Interviewer: The target is the AbiEi antitoxin C-terminal domain-containing protein from Gordonia amarae, possibly just one domain of it: MRALSRDQFGLLTTTQVQAAGVTDDQIRELVATENMWESADGLWAIGGPDLLLVEDWAGIWLTLDLDTPISERRHHPDTIVSHETAAVLRGLGSVAGYQFTLTSPKPIERELPNTRVVVADFDYSEWSLVDGFPVASPARIIADLTADRIDGSHVGTVLETILIDELLTREQVADLIAPHTWQWTNTLAPDQVIDLLITASDRNA

The starting binder is a nanobody, numbered sequentially along its chain: QVQLQESGGGLVQAGGSLRLSCAASGNIFRINSMGWYRQAPGKEREFVAAISLIFGTRYADSVKGRFTISRDNAKNTVYLQMNSLKPEDTAVYYCASGYRRYWGQGTQVTVSS

Predicted structure:
Amino acid sequence: MRALSRDQFGLLTTTQVQAAGVTDDQIRELVATENMWESADGLWAIGGPDLLLVEDWAGIWLTLDLDTPISERRHHPDTIVSHETAAVLRGLGSVAGYQFTLTSPKPIERELPNTRVVVADFDYSEWSLVDGFPVASPARIIADLTADRIDGSHVGTVLETILIDELLTREQVADLIAPHTWQWTNTLAPDQVIDLLITASDRNA
Amino acid sequence: QVQLQESGGGLVQAGGSLRLSCAASGNIFRINSMGWYRQAPGKEREFVAAISLIFGTRYADSVKGRFTISRDNAKNTVYLQMNSLKPEDTAVYYCASGYRRYWGQGTQVTVSS
């Protein structure tokens, strides 16, 4: 049970707990000794007092499907972490993430705590695992943020990090922002817009 | 980068109250859990309280019923209300983020008998 939870920040679904072969008596003992506790959404936290700071974003993603094996959800996700949340998790720029943002091809029928769901498609090339969870790629993050019309100075912080860390080429970044440059200018080529946005981020930082 | 800055510590008599504040820069406050830890001289750092979007509030047994953690997302601030303080609550109190375990610099709380 602990080994499985390590790949999920000390979190397990009720289905994973049951599949681990833990008896109801053992669960009651762990709960009574505060080594395990349950959320209302069928998620369990494993560990002693030292592990009480949970990764809420990972927990929210786990609650979306409590029954499908985690290996299937990781390799064929029907939901990814996206937009500003993906930027934060990848350490890209300083975009303000006021909500946990997910992208799903289908609407999610229940309310999630402090979570925004964007209904949109994605393909295999548009995400990768970050700490074992599917997170939008740097390229998709640029597309997500520019489509949301995020303030240019914040977009600039993301572009700057991507270029400094060489995650994408300048040409790739220019191509990704090209459909959205009208938000900031009528006169500059996309390559020049990169410099405009990075300069704006420096002034507002 | 995330910065956490604690305030509100000080000297208080046993049975008194204090309210600690932790101001967080950046956006992690709204997408992850936050907590308080403390460290007395010569002791290991220990858990005090946590607040989570999924699991709600959790407290160490030694502070249950006396301390209350809360958060104000509009101010990017987490609070620790400490009532019925005891000399054994004397410690440096640290604010912590669940995301990547960032720490504040700490604020001293001293409870005189």
């Amino acid at each position: 049970m602990r080994a499985l939870s390590r790949d999920q920040f000390g979190l397990l679904t009720t289905t994973q707990v049951q599949a681990a072969g833990v008896t109801d008596d053992q669960i009651r003992e762990l709960v009574a000794t505060e080594n395990m506790w349950e959320s209302a959404d069928g998620l369990w936290a494993i560990g002693g007092p030292d592990l009480l700071l949970v990764e809420d974003w990972a927990g929210i993603w786990l609650t979306l499907d409590l029954d499908t094996p985690i290996s299937e959800r990781r390799h064929h996700p029907d939901t990814i972490v996206s937009h500003e949340t993906a930027a934060v998790l990848r350490g890209l720029g300083s975009v303000a993430g006021y909500q946990f943002t997910l992208t799903s091809p289908k609407p999610i029928e229940r309310e999630l705590p402090n979570t925004r769901v964007v209904v949109a498609d994605f393909d295999y090339s548009e995400w990768s695992l970050v700490d074992g969870f599917p997170v939008a790629s740097p390229a998709r993050i640029i597309a997500d943020l520019t489509a949301d019309r995020i303030d240019g100075s914040h977009v600039g912080t993301v572009l700057e990090t991507i270029l400094i860390d060489e995650l994408l080429t300048r040409e790739q970044v220019a191509d990704l922002i090209a459909p959205h440059t009208w938000q900031w200018t009528n006169t500059l080529a996309p390559d020049q817009v990169i410099d405009l946005l990075i300069t704006a981020s420096d002034r507002n930082a | 980068q995330v910065q956490l800055q604690e305030s509100g510590g000080g000297l208080v008599q046993a049975g008194g109250s204090l309210r600690l504040s932790c101001a967080a820069s950046g956006n992690i406050f709204r997408i992850n859990s936050m907590g308080w830890y403390r460290q007395a001289p010569g002791k290991e750092r220990e858990f005090v309280a946590a607040i989570s979007l999924i699991f709600g509030t959790r407290y160490a047994d030694s502070v249950k019923g006396r301390f209350t953690i809360s958060r104000d997302n509009a101010k990017n601030t987490v609070y620790l209300q400490m009532n019925s303080l005891k000399p054994e609550d004397t410690a440096v109190y640290y604010c912590a983020s669940g995301y990547r375990r960032y720490w504040g610099q700490g604020t001293q709380v001293t409870v005189s008998s």

Where does it sit?

Designer: Its CDR2 covers the target's Trp37 to Ala45 region and Asp56, while CDR1 and CDR3 reach toward Tyr98 and Leu89. Every structure and effect on binding here is computed, not measured. Each step is compared with the incumbent, the best design so far.

Interviewer: We begin with R30K in CDR1, and S97L and Y99F in CDR3. Arg30 meets target Tyr98 and Asn114, Ser97 grazes target Leu53, and Tyr99 lies against target Val88 and Leu89. What happens?

Designer: This is a better predicted binder and becomes the incumbent. Lys30 bonds backbone to backbone with target Gly97, Leu97 still only grazes, and Phe99 moves to target Phe9, Leu51 and Val54. Binder Phe29 also gains target Trp57 and Leu89. Added hydrophobic packing may help, but no single change can take the credit.

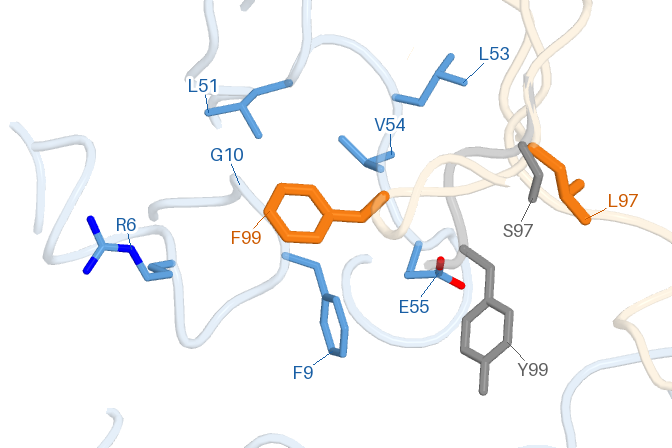
Y99F and S97L near target Phe9, Leu51 and Leu53, with old side chains gray, new ones orange and target residues blue. Here and below, any dashes link polar atoms that lie close in one sampled model; some don't hold up in repeat predictions, and the text doesn't count them.

Interviewer: Next come F55G, R100N and R101W. In CDR2, Phe55 nestles among target Leu11, Trp37 and Ala45. In CDR3, Arg100 pairs with target Asp131, and Arg101 contacts target Asp50 and Leu53.

Designer: Predicted affinity decreases sharply, and no reliable binding arrangement emerges. Losing a well-packed ring and two positive charges beside acidic residues could each contribute.

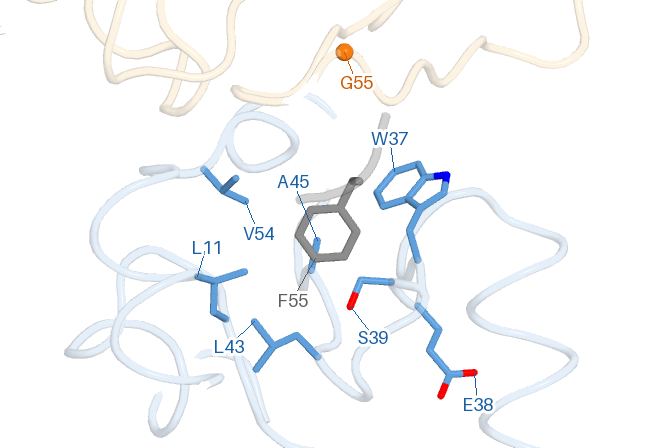
F55G laid onto the earlier pose, near target Leu11, Trp37 and Ala45.

Interviewer: What about Y59F with F99Y? Tyr59 in CDR2 has no steady contact, while Phe99 touches target Phe9, Leu51, Val54 and Glu55.

Designer: The pair is predicted to be advantageous and is carried forward. Phe59 just brushes target Glu34, and the restored Tyr99 only skims target Glu55, Val88 and Leu89. Elsewhere, binder Arg58 gains a hydrogen bond to the backbone of target Glu38, while other bonds disappear. The contacts offer no clear explanation.

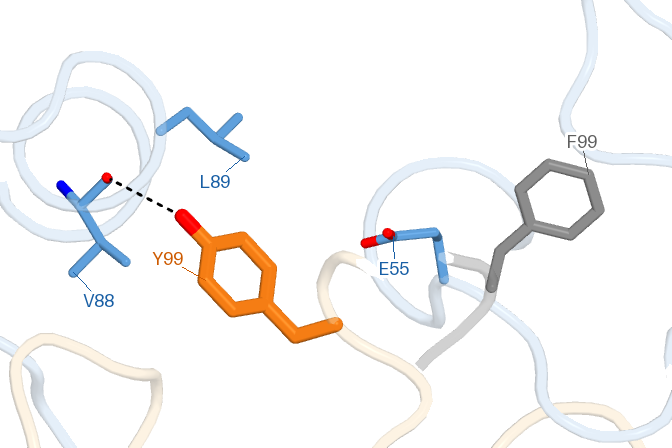
F99Y beside target Glu55, Val88 and Leu89.

Interviewer: And I54H, R100Y and R101E? Ile54 in CDR2 rests on target Val54, Gly59 and Ile60, and the arginines hold target Asp131 and Asp50.

Designer: They are predicted to be severely damaging, leaving no trustworthy pose. Histidine may be too polar for that patch, and glutamate could repel target Asp50.

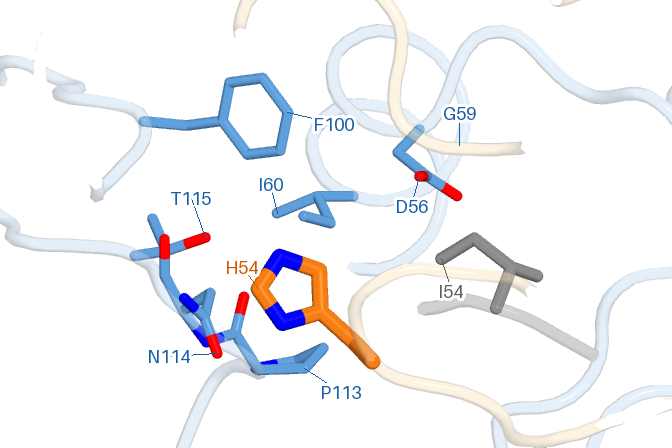
I54H laid onto the earlier pose, near target Asp56, Gly59 and Ile60.

Interviewer: Take K30S, I31F and G98L. Lys30 runs along target Ala96 to Tyr98, Ile31 touches that same tyrosine, and the binder's Gly98 in CDR3 grazes target Leu53 to Glu55.

Designer: That makes a much poorer predicted binder. Phe31 keeps target Tyr98 and adds Asn114, but Ser30 and Leu98 make only slight contact. Serine may be too short to replace lysine's packing, or leucine may disturb CDR3.

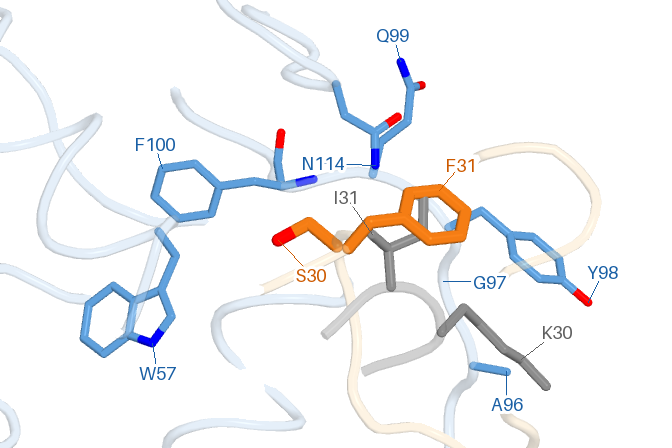
I31F and K30S near target Gly97, Tyr98 and Asn114.

Interviewer: How do L97V and G98M fare? Both old residues just skim the target around its Leu53.

Designer: Predicted affinity decreases steeply. Met98 reaches target Glu55 and Val97 stays marginal, but the pose shifts and binder Ile31 loses target Tyr98. Glycine permits backbone shapes that other residues resist, which may matter here.

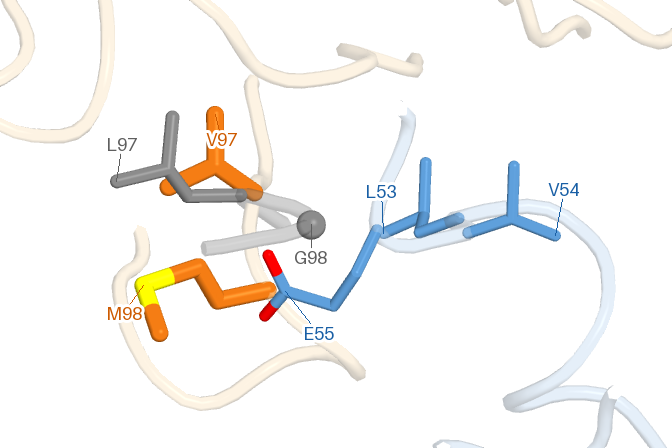
G98M and L97V beside target Leu53, Val54 and Glu55.

Interviewer: Now F55M with G98S. Phe55 contacts target Leu11, Trp37, Ala45 and their neighbours, while Gly98 hardly touches anything.

Designer: The result is a far poorer predicted binder. Met55 keeps target Leu11, Ser39 and Val54 but loses Trp37 and Ala45, and Ser98 adds no contact. A flexible chain probably fills that space less well than a ring, though the lost glycine could also be responsible.

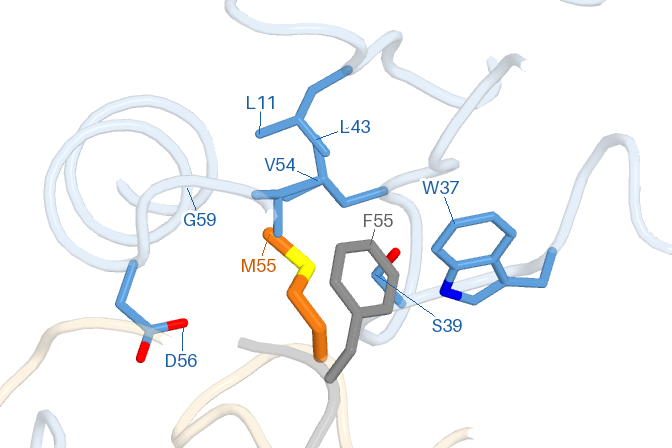
F55M among target Leu11, Trp37, Ser39 and Val54.

Interviewer: What of L53T and F55H, both in CDR2? Leu53 lies against target Asp56, Phe100, Pro113 and Asn114, and Phe55 occupies its pocket by target Leu11 and Trp37.

Designer: A large decrease in predicted affinity follows. Thr53 keeps a backbone bond to target Asp56 but loses Phe100 and Asn114. His55 gives up the pocket for target Ser39 and Ala40. Its new hydrogen bond seems poor compensation for the lost hydrophobic contact.

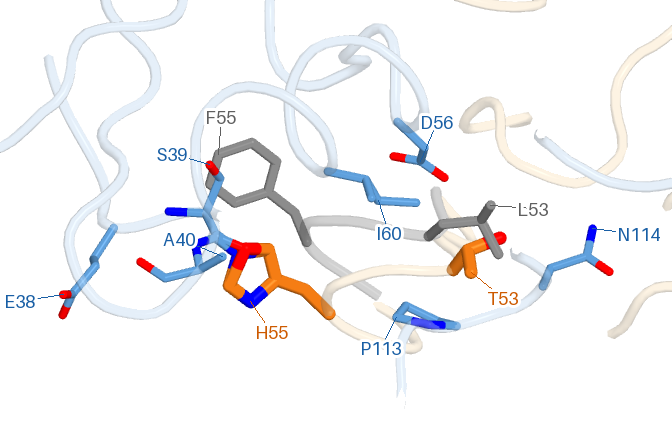
F55H and L53T near target Ser39, Ala40, Asp56 and Pro113.

Interviewer: Consider A50K in CDR2, with A96P and G98D in CDR3. The old residues only brush the target between Leu52 and Glu55.

Designer: The combination is predicted to be highly damaging. Lys50 forms a salt bridge with target Glu55, but Pro96 has no steady contact and Asp98 merely grazes target Pro49. The pose moves, and binder Phe29 loses target Trp57, Thr85 and Leu89. A new charge pair apparently cannot offset that rearrangement.

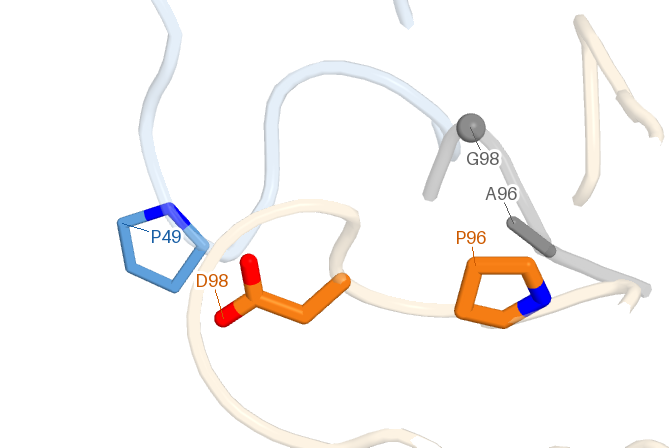
G98D and A96P with target Pro49.

Interviewer: Then L53F, F59G and L97E? Leu53 touches target Asp56, Phe100, Pro113 and Asn114, while the other two barely reach target Glu34 and Leu53.

Designer: Predicted affinity decreases greatly. Phe53 loses target Phe100, Gly59 has no steady contact, and Glu97 remains marginal. The pose shifts, and binder Phe29 loses target Trp57, Thr85 and Val88. The ring may fit badly, or the other changes may unsettle the loops.

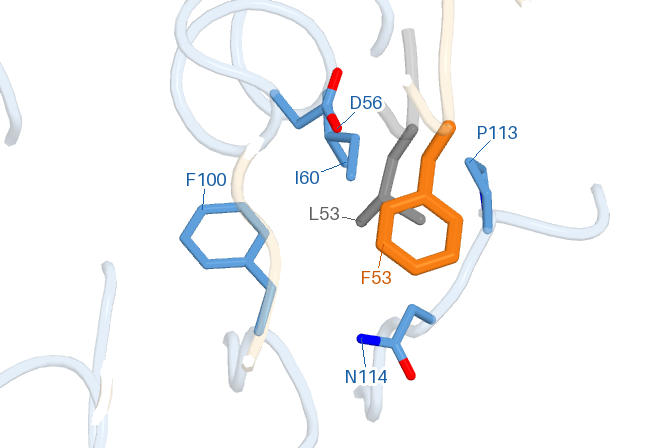
L53F near target Asp56, Phe100, Pro113 and Asn114.

Interviewer: Suppose we take L97I and G98N, where the old residues lightly touch the target's Leu53 to Glu55 stretch.

Designer: It is a much poorer predicted binder. Ile97 still just grazes and Asn98 meets target Glu55, but binder Arg100 loses its backbone bond to that glutamate. Since leucine to isoleucine is modest, I suspect the glycine replacement.

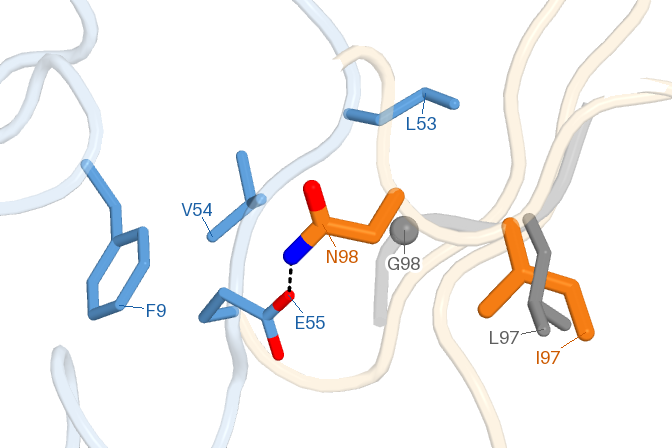
G98N and L97I near target Leu53, Val54 and Glu55.

Interviewer: How about I54L and R101D? Ile54 sits on target Val54, Gly59 and Ile60, and Arg101 bonds to the backbone of target Asp50 and touches Leu53.

Designer: Predicted affinity decreases, though less drastically. Leu54 loses target Val54, and Asp101 makes no lasting contact. A short, negative side chain probably cannot replace arginine beside an acidic residue.

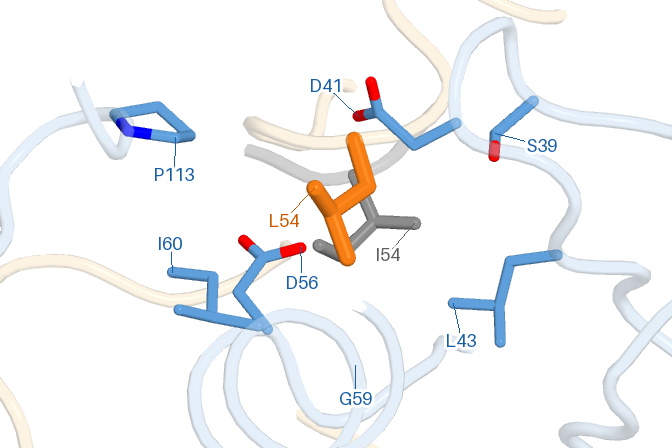
I54L near target Asp56, Gly59 and Ile60.

Interviewer: Next are F29R, G98D and Y99R. Phe29 in CDR1 sits among target Trp57, Thr85, Val88, Leu89 and Phe100, while Gly98 and Tyr99 make only glancing contact.

Designer: These are predicted to be very damaging, with no dependable pose. Putting a charge into that hydrophobic cluster is a plausible cause, but Gly98 is lost too.

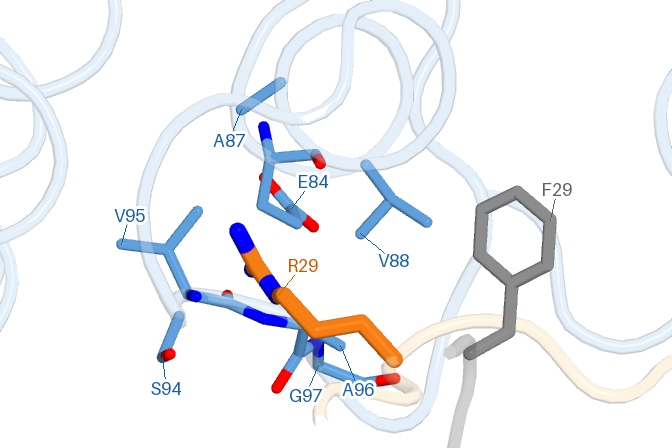
F29R laid onto the earlier pose, near target Glu84, Val88 and Ala96.

Interviewer: And G35W, I54M and R101K? Gly35 in CDR1 grazes target Leu53, Ile54 rests on target Val54, Gly59 and Ile60, and Arg101 holds target Asp50.

Designer: Predicted affinity decreases by a wide margin. In a shifted pose, Trp35 meets target Trp37, Met54 spreads toward target Trp57 and Phe100, and Lys101 keeps only target Leu53. Binder Phe29 loses much of its cluster. Tryptophan's bulk may force the move.

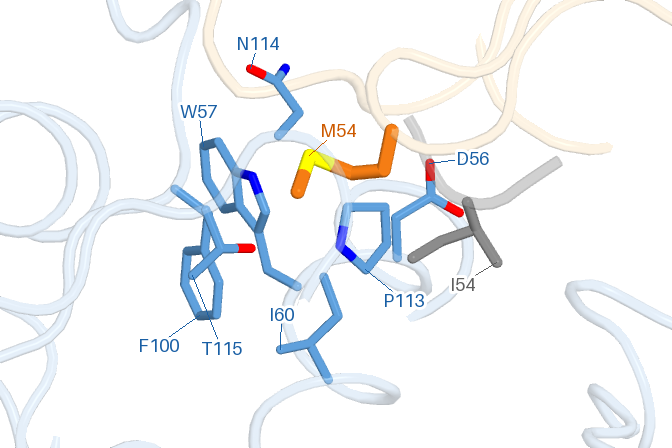
I54M near target Asp56, Trp57, Ile60 and Phe100.

Interviewer: What happens with I28S and G98Q? Ile28 in CDR1 skims target Val88 and Ala96, and Gly98 skims target Leu53 to Glu55.

Designer: We get a far poorer predicted binder. Ser28 brushes target Gly97 and Gln98 meets target Glu55, while binder Lys30 and Ile31 lose packing along target Ala96 to Tyr98. A side chain at position 98 again looks costly, although serine could be loosening CDR1.

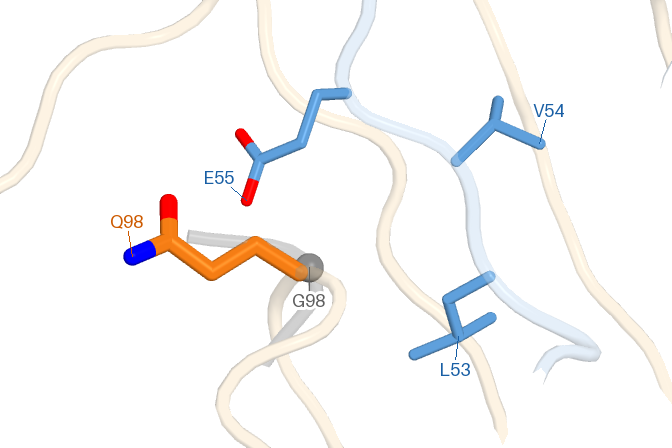
G98Q beside target Leu53, Val54 and Glu55.

Interviewer: Consider N32G, R58V and R100E. Asn32 in CDR1 grazes target Asp56, and Arg58 in CDR2 bonds to target Glu38. Arg100 bonds to target Glu55 and Leu89 and pairs with Asp131.

Designer: The set is predicted to be damaging. Gly32 still grazes, Val58 trades its hydrogen bond for packing on target Trp37, and Glu100 only brushes target Glu55. Reversing a charge in these acidic surroundings probably contributes.

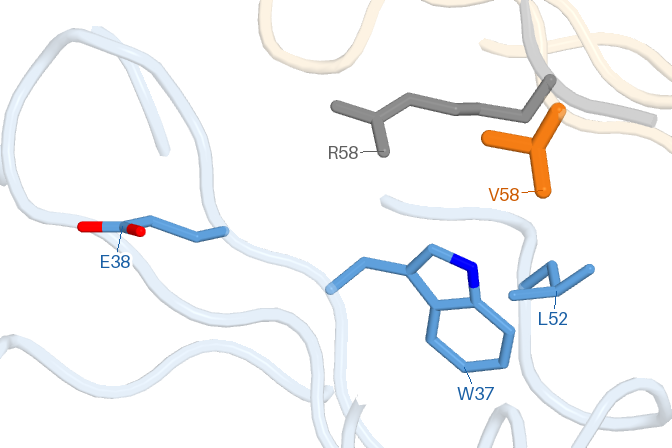
R58V near target Trp37, Glu38 and Leu52.

Interviewer: What about K30S with R101D? Lys30 lines target Ala96 to Tyr98, and Arg101 contacts target Asp50 and Leu53.

Designer: This is a poorer predicted binder. Ser30 makes hydrogen bonds with target Tyr98 and Asn114, but Asp101 has no steady partner, and binder Phe29 loses target Trp57, Leu89 and Phe100. The new bonds seem not to repay those losses.

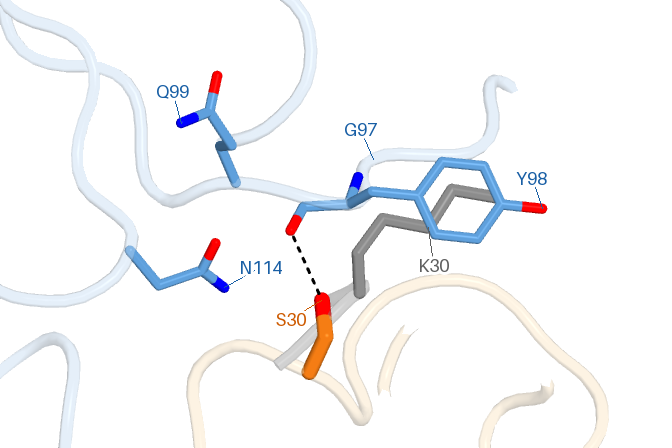
K30S near target Gly97, Tyr98 and Asn114.

Interviewer: And L53W, F59Y and Y99R? Leu53 fits against target Asp56, Phe100, Pro113 and Asn114, while Phe59 and Tyr99 barely reach the target.

Designer: Predicted affinity decreases heavily, and no convincing pose remains. Tyr59 was present in earlier designs that docked, so an oversized tryptophan or the new arginine is the likelier cause.

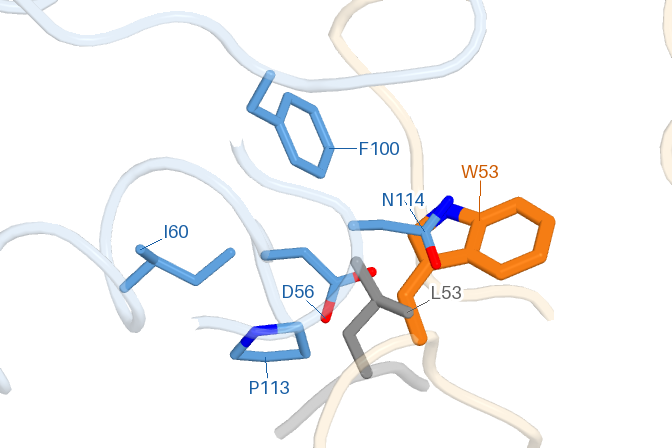
L53W laid onto the earlier pose, near target Asp56, Phe100 and Pro113.

Interviewer: Which design comes out best overall?

Designer: The incumbent from the third step, carrying R30K, Y59F and S97L. It is a better predicted binder than the start, with a confidently modelled interface: QVQLQESGGGLVQAGGSLRLSCAASGNIFKINSMGWYRQAPGKEREFVAAISLIFGTRFADSVKGRFTISRDNAKNTVYLQMNSLKPEDTAVYYCALGYRRYWGQGTQVTVSS

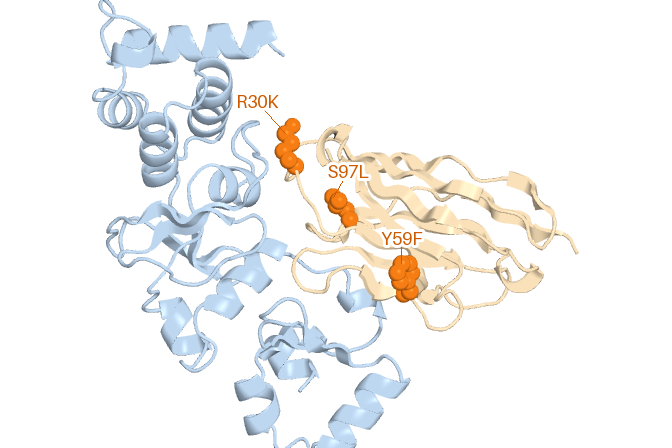
The final complex, with the target pale blue, the binder pale orange and the changed side chains as orange spheres.

Interviewer: So what does this target want from a binder?

Designer: The predictions favor two aromatic anchors: Phe29 against target Trp57, Val88, Leu89 and Phe100, and Phe55 against target Leu11, Trp37 and Ala45. Between them, they favor medium-sized hydrophobic residues, with Leu53 by target Pro113 and Ile54 by target Ile60. Binder Ser33 and Leu53 add backbone bonds to target Asp56, and Lys30 supplies a long side chain along target Ala96 to Tyr98.

They also favor arginines at binder positions 58, 100 and 101, facing target Glu38, Asp131 and Asp50, and glycine at 98. Every design replacing that glycine is a much poorer predicted binder, despite its slight contact.

The things to avoid appear to be acids at 100 and 101, polar or smaller anchors, rings at 53, and new contacts that come at the expense of Phe29's packing. Because the changes always come in groups, each of these preferences is an inference.